# Mutations at a nanobody interface with a DsrE family protein

The starting design is a 122-residue nanobody (VHH) that sits against a mostly helical face of its target, a DsrE family protein from Thermococcaceae.

Target sequence: MVKALVIISSEDEKALVGFMWATNALKYKWVEDVEVILFGPIERNIAEGDRKFLQWIEKLRELGKLPLSCKRIAEDGGFAVKLEKYTRVEYVGKIIADYLEKGYVPMTF

Starting design: EVQLVESGGGVVQPGRSLRLSCAASGFVFRNYMMHWVRQAPGKGLEWIGNIFNPRNIEYNPSLKSLVTISRDDSTNTLYLQMNSLRAEDTAIYYCARQSLLGESYLESLDYWGKGTLVTVSS

The predicted pose of the binder on its target:
């Protein structure tokens, strides 16, 4: 069975599709596992409390999969502390590589 | 089922210290910001503070010198250390879990324990 690495970068409706697919894939067990990484412009929107994204993050957290956000982007943008209220925040470069080594299939949104 | 169970309350003399615990179950504890809130007799709710991890701890400024919040994610336990207790610290102390969707911190608390009573009696 497939393990998916869902990387969400955009701050528009493409991002919502990524959240929706990841959530449903976990809920209905379409794949063996899903991990969600927030990596790019979306991180500021989440740090600022954008409710359309926070609703999906809450659903993922209830399923045991709190998304992981990129610490470097958050530090460079000055919003890391705010972002930690909503997601895990770490340097994700090696973490992404480690998931790929574990056979996770990347999907970007 | 989400459960939060506070313990460690009781009657204490002024000037003493007390540590409260909150045992959590039914959810992935390390993924949630956790809060302490208290309610003195006849008063409204007073927020004490929150913790997500050692880098992300906030305190009510009026209580910051009197309390320390910590957590142990390996045992799913939240702690409140209170020092130099005063009669005005008499209250029911609650632990609570934060949802992401509330307009304020109190609105964002989706599950609460039943509380543990602390009575500071001179």
């Amino acid at each position: 069975m497939v393990k998916a690495l869902v990387i969400i970068s955009s701050e528009d409706e493409k991002a919502l599709v990524g959240f929706m697919w990841a959530t449903n894939a976990l809920k209905y067990k379409w794949v063996e596992d899903v991990e969600v990484i927030l990596f790019g412009p979306i991180e500021r929107n989440i740090a600022e409390g954008d409710r359309k994204f926070l609703q999906w993050i809450e659903k993922l957290r209830e399923l045991g999969k709190l998304p992981l956000s990129c610490k470097r982007i958050a530090e460079d943008g000055g919003f890391a502390v705010k972002l930690e209220k909503y997601t895990r925040v770490e340097y994700v470069g090696k973490i992404i590589a480690d998931y790929l080594e574990k056979g996770y299939v990347p999907m970007t949104f | 089922e989400v459960q939060l169970v506070e313990s460690g309350g009781g009657v204490v003399q002024p000037g003493r210290s007390l540590r409260l615990s909150c045992a959590a179950s039914g959810f992935v504890f390390r993924n949630y910001m956790m809060h302490w809130v208290r309610q003195a007799p006849g008063k409204g709710l007073e927020w004490i503070g929150n913790i997500f991890n050692p880098r992300n701890i906030e305190y009510n400024p009026s209580l910051k010198s009197l309390v320390t919040i910590s957590r142990d994610d390996s045992t799913n336990t939240l702690y409140l250390q209170m020092n130099s207790l005063r009669a005005e610290d008499t209250a029911i102390y609650y632990c609570a879990r934060q949802s992401l969707l509330g307009e304020s911190y109190l609105e964002s608390l989706d599950y609460w324990g039943k509380g543990t009573l602390v009575t500071v009696s001179s």

Numbering is sequential along each chain, not an antibody scheme. In the binder's CDR3, L100 nestles among target L54, I57, E58, R61 and Y86, while R97 and E103 form salt bridges with target E62 and R51, respectively. CDR1 leans on target R61 and L66, and R55 in CDR2 pairs with target E84. All structures and effects here come from computational prediction, not measurement.

## Step 1: E58Y

As a result of E58Y, predicted affinity toward the target falls. Binder E58, in CDR2, has no lasting target contact, yet with tyrosine there the nanobody cannot be placed reliably. The contacts do not explain the loss, and the starting design remains the current lead.

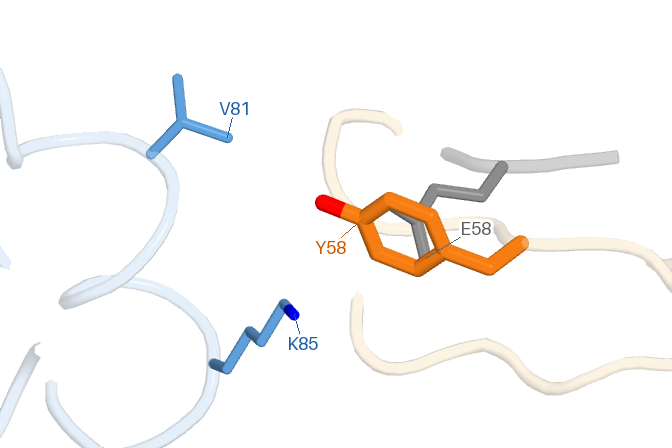
E58Y near target V81 and K85, with the old side chain gray, the new one orange and target residues blue. Throughout, dashed lines are the polar contacts of just the one model drawn; the text follows the consensus of the predictions, so the two can differ.

## Step 2: M33E

Variant M33E is modelled as a compromised binder. M33, in CDR1, only grazes target R61 and K85. Glutamate might seem a natural partner for these basic residues, but the variant has no well-defined binding position. The cost of partly burying a charge may outweigh the attraction.

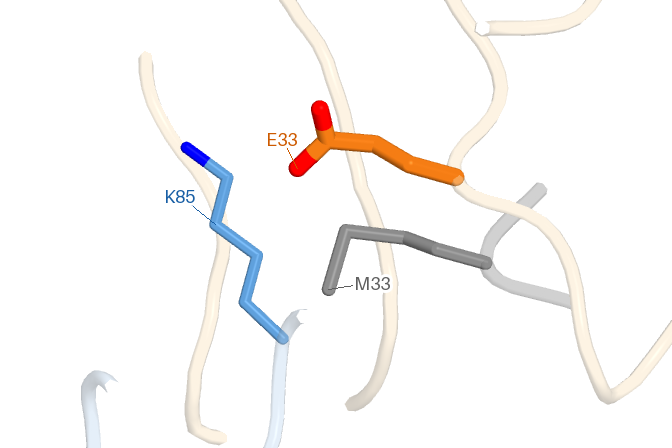
M33E beside target K85.

## Step 3: S99T

Following S99T, the nanobody is expected to bind about as tightly as the current lead. Serine and threonine at this CDR3 position both brush target E58 and R61. The extra methyl group appears tolerated but unproductive, and serine stays.

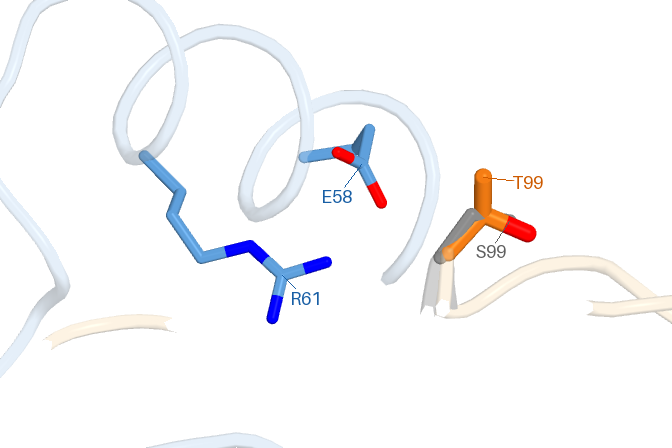
S99T with target E58 and R61.

## Step 4: Y32D

For Y32D, the predicted binding verdict is unfavorable. Y32 in CDR1 rests against target R61, and the aspartate variant yields no dependable complex. A short acidic side chain probably cannot replace the broad surface that a ring offers arginine.

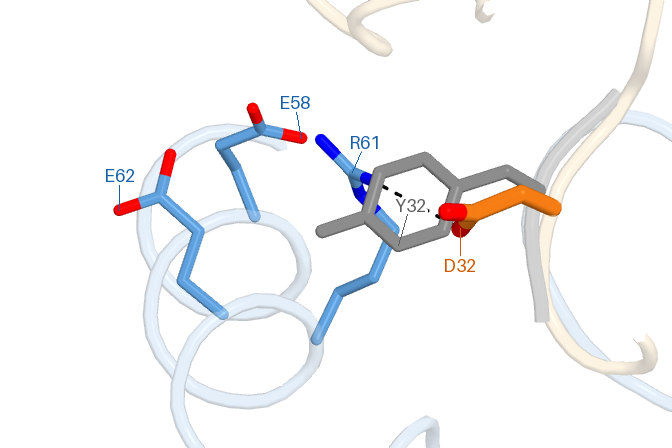
Y32D near target E58, R61 and E62.

## Step 5: R97Y

As a result of R97Y, predicted affinity rises greatly. This CDR3 position gives up its salt bridge with target E62, and the tyrosine finds no persistent partner. Elsewhere, binder F52 settles against target T87 and R88, and binder S99 gains a hydrogen bond to target E58, while binder N31 stops packing against target R61.

The benefit therefore seems indirect, perhaps from a change in how the loops sit. The R97Y variant becomes the current lead.

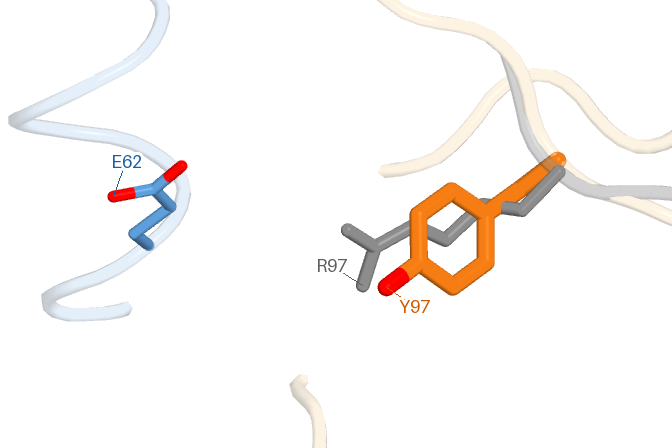
R97Y beside target E62.

## Step 6: L100F

Variant L100F behaves in the prediction as a severely compromised binder. In the current lead, L100 fits among target I57, E58, R61 and Y86, with a backbone hydrogen bond to that glutamate. Phenylalanine merely skims target E58 and R61, and binder F52 loses its packing with target T87 and R88. Despite new contacts nearby, the rigid ring seems a poor match for a site that accepts branched leucine.

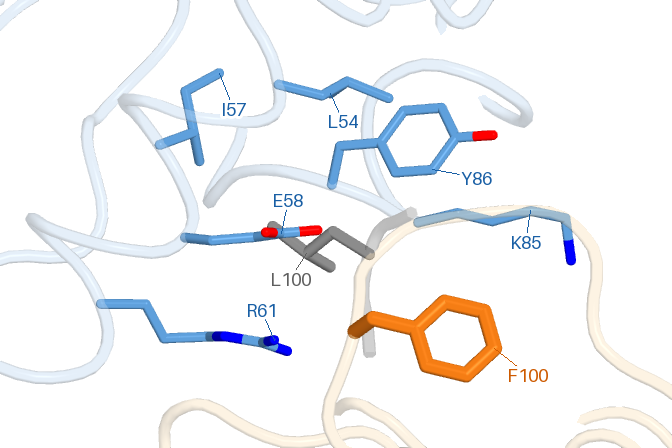
L100F among target L54, I57, E58, R61, K85 and Y86.

## Step 7: E58Y

Following E58Y, now on the R97Y background, the nanobody is expected to bind far less tightly. Binder E58 lightly touches target K85 in the current lead, and tyrosine again leaves the placement uncertain. Lost charge attraction could contribute, but the mutation also hurts in step 1, where there is no steady contact to lose.

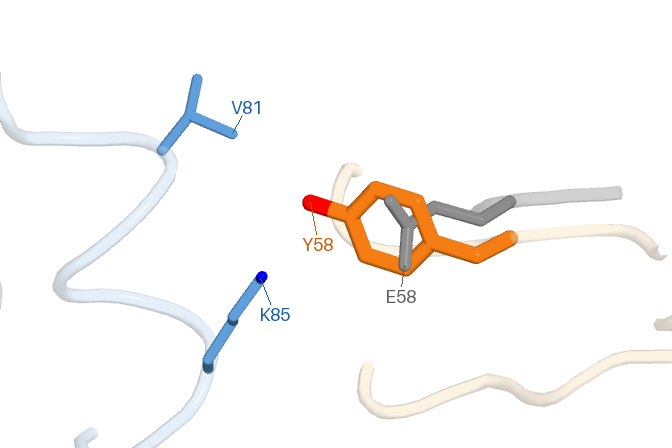
E58Y with target V81 and K85.

## Step 8: L100F+S104G

For L100F+S104G, the computed binding verdict is strongly unfavorable. F100 lies against target R51 instead of leucine's partners, and the hydrogen bond from binder S99 to target E58 disappears. Position 104, also in CDR3, makes no stable target contact as either residue. L100F is damaging alone, so it may account for the loss, but the effect of S104G is not isolated.

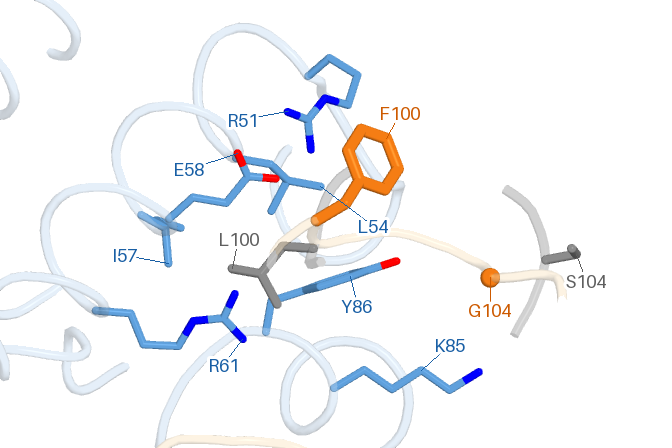
L100F+S104G with target residues including R51, I57, E58, R61 and Y86.

## Step 9: Y32V

As a result of Y32V, much predicted affinity is lost. Valine removes the ring that lies against target R61, and no reliable bound arrangement emerges. With both aspartate and valine faring poorly, tyrosine's reach and flat shape probably matter more than charge or hydrophobicity alone.

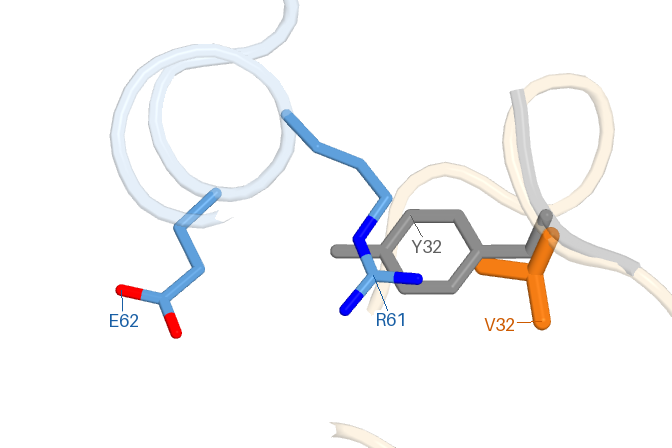
Y32V near target R61 and E62.

## Step 10: L101T

Variant L101T is predicted to be a weaker binder. L101, in CDR3, lies across target R51, L54 and Q55. Threonine keeps the backbone hydrogen bond to R51 and the contacts with L54 and Q55, but no longer packs against R51. Binder L100 also loses its backbone hydrogen bond to target E58, suggesting that the longer leucine helps seat the loop.

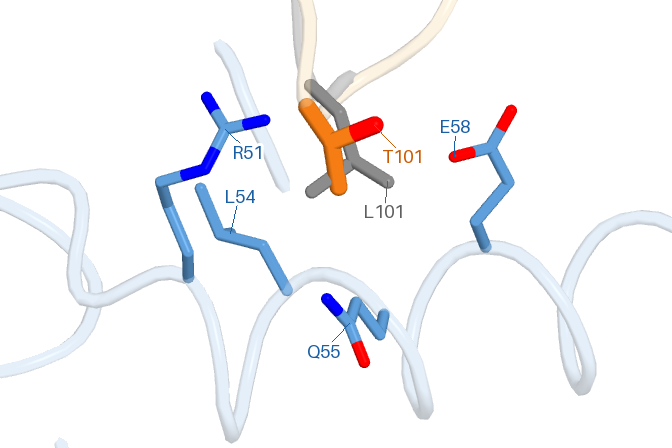
L101T with target R51, L54, Q55 and E58.

## Step 11: L100Y

Following L100Y, the nanobody is expected to bind less tightly. Tyrosine trades leucine's contacts for packing against target R51, as phenylalanine does in step 8. Hydrogen bonds rearrange too, and the one between binder S99 and target E58 is lost. Aromatic rings seem to fit this site poorly, with or without a hydroxyl.

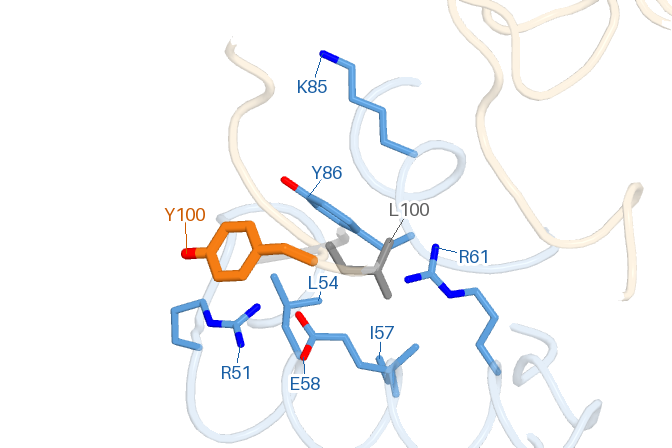
L100Y with target residues including R51, I57, E58, R61 and Y86.

## Step 12: G102S+E103K

For G102S+E103K, the predicted binding verdict is favorable. Neither original CDR3 residue holds a steady target contact in the current lead, where E103 no longer has its starting salt bridge. S102 makes none either, K103 just brushes target R51, and a salt bridge between binder R55 and target E90 is lost.

These contacts do not explain the gain, and neither mutation can be credited alone. Both join R97Y in the current lead.

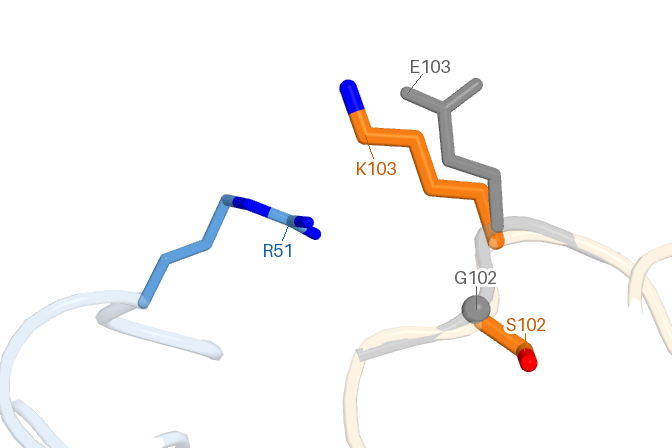
G102S+E103K near target R51.

## Step 13: F52R

As a result of F52R, predicted affinity increases. In CDR2, phenylalanine spreads over target L66, E84, T87 and R88. Arginine retains only the packing with E84 but adds a hydrogen bond to that residue's backbone. A long donor reaching a backbone carbonyl may be worth more here than the ring's broader contact. F52R is carried into the current lead.

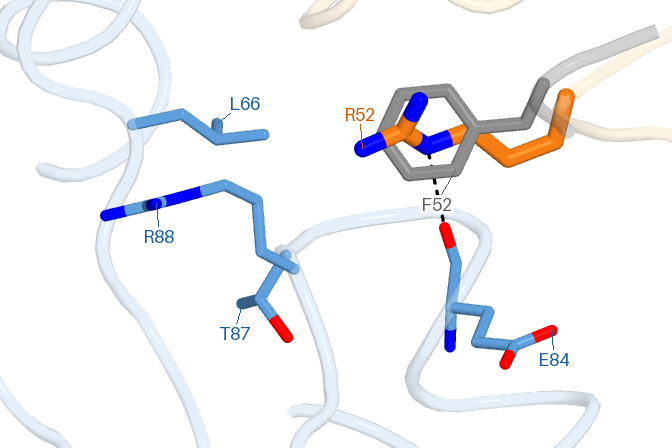
F52R with target L66, E84, T87 and R88.

## Step 14: S99G

Variant S99G is modelled as a much poorer binder. Serine hydrogen-bonds to target E58, whereas the glycine variant cannot be positioned with confidence. Removing the hydroxyl and loosening the backbone next to binder L100 could both contribute, which fits the earlier tolerance of threonine.

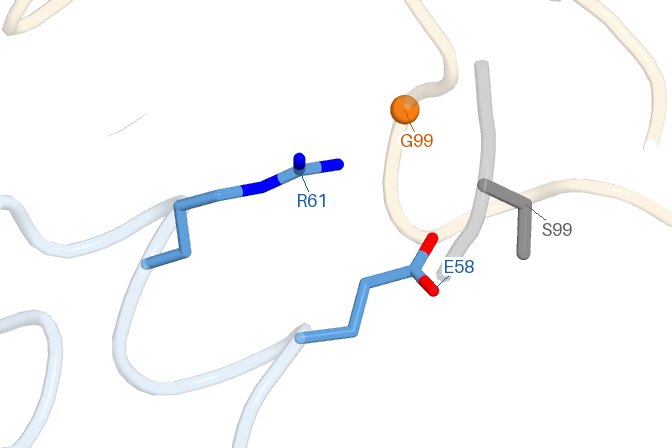
S99G laid onto the earlier design's pose, with target E58 and R61.

## Step 15: R52N+Q98E

Following R52N+Q98E, the nanobody is expected to bind far less tightly. N52 still hydrogen-bonds to the backbone of target E84, and E98 in CDR3 keeps the backbone hydrogen bond to target R61. However, asparagine lacks arginine's packing against target E84, and glutamate adds negative charge to a loop near target E58. Either could hurt, but their effects are not separated.

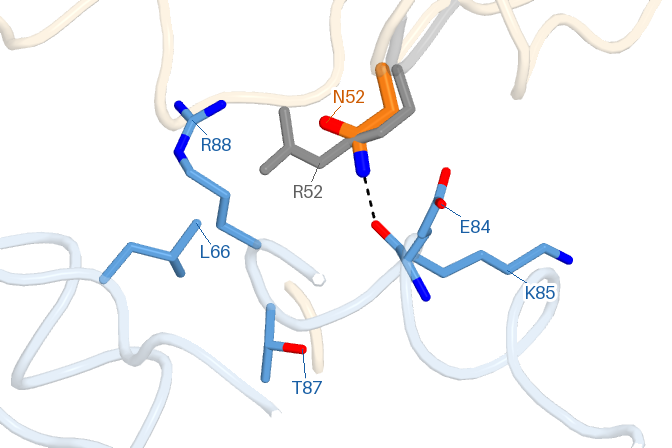
R52N with target L66, E84, K85, T87 and R88.

## Step 16: N56K

For N56K, the computed binding verdict is unfavorable. N56 in CDR2 hydrogen-bonds to the backbone of target V81. Lysine instead rests against target E84 without forming a salt bridge, which apparently does not repay the lost bond. Asparagine stays.

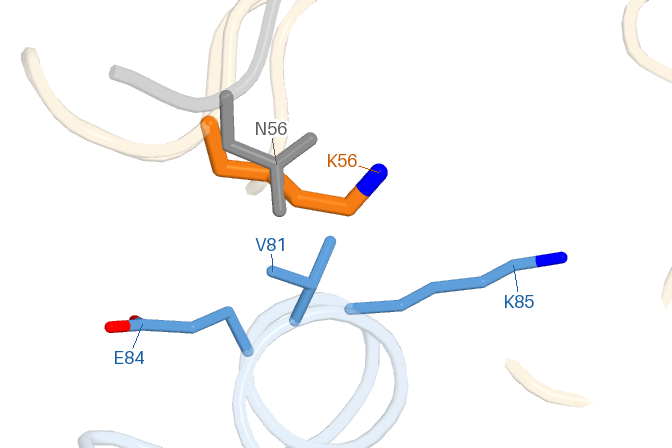
N56K near target V81, E84 and K85.

## F52R+R97Y+G102S+E103K

The best design overall carries these four mutations. It has a confidently modelled interface and is predicted to bind far better than the starting design.

Final design: EVQLVESGGGVVQPGRSLRLSCAASGFVFRNYMMHWVRQAPGKGLEWIGNIRNPRNIEYNPSLKSLVTISRDDSTNTLYLQMNSLRAEDTAIYYCAYQSLLSKSYLESLDYWGKGTLVTVSS

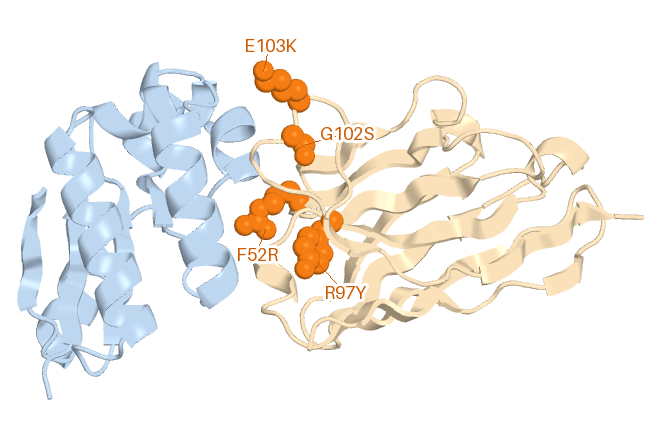
The whole final complex, with the target pale blue, the binder pale orange and side chains that differ from the start as orange spheres.

## What this target wants from a binder

The predictions favor a CDR3 with leucine at 100, against target I57, E58, R61 and Y86, and leucine at 101, across target R51, L54 and Q55. A small hydroxyl side chain suits binder position 99, beside target E58. Tyrosine is preferred to arginine at binder position 97, apparently for indirect reasons, and S102 with K103 is favored as a pair.

In CDR1, the predictions favor tyrosine at 32 against target R61. In CDR2 they favor hydrogen-bond donors, with R52 reaching the backbone of target E84 and N56 that of target V81.

The binder changes to avoid are aromatic rings at 100, tyrosine at 58, small side chains at 32, glycine at 99, threonine at 101 and the combination R52N+Q98E. Simple charge matching is also a poor guide: M33E, Y32D and N56K each offer an opposite charge to a nearby target residue, and each lowers predicted affinity.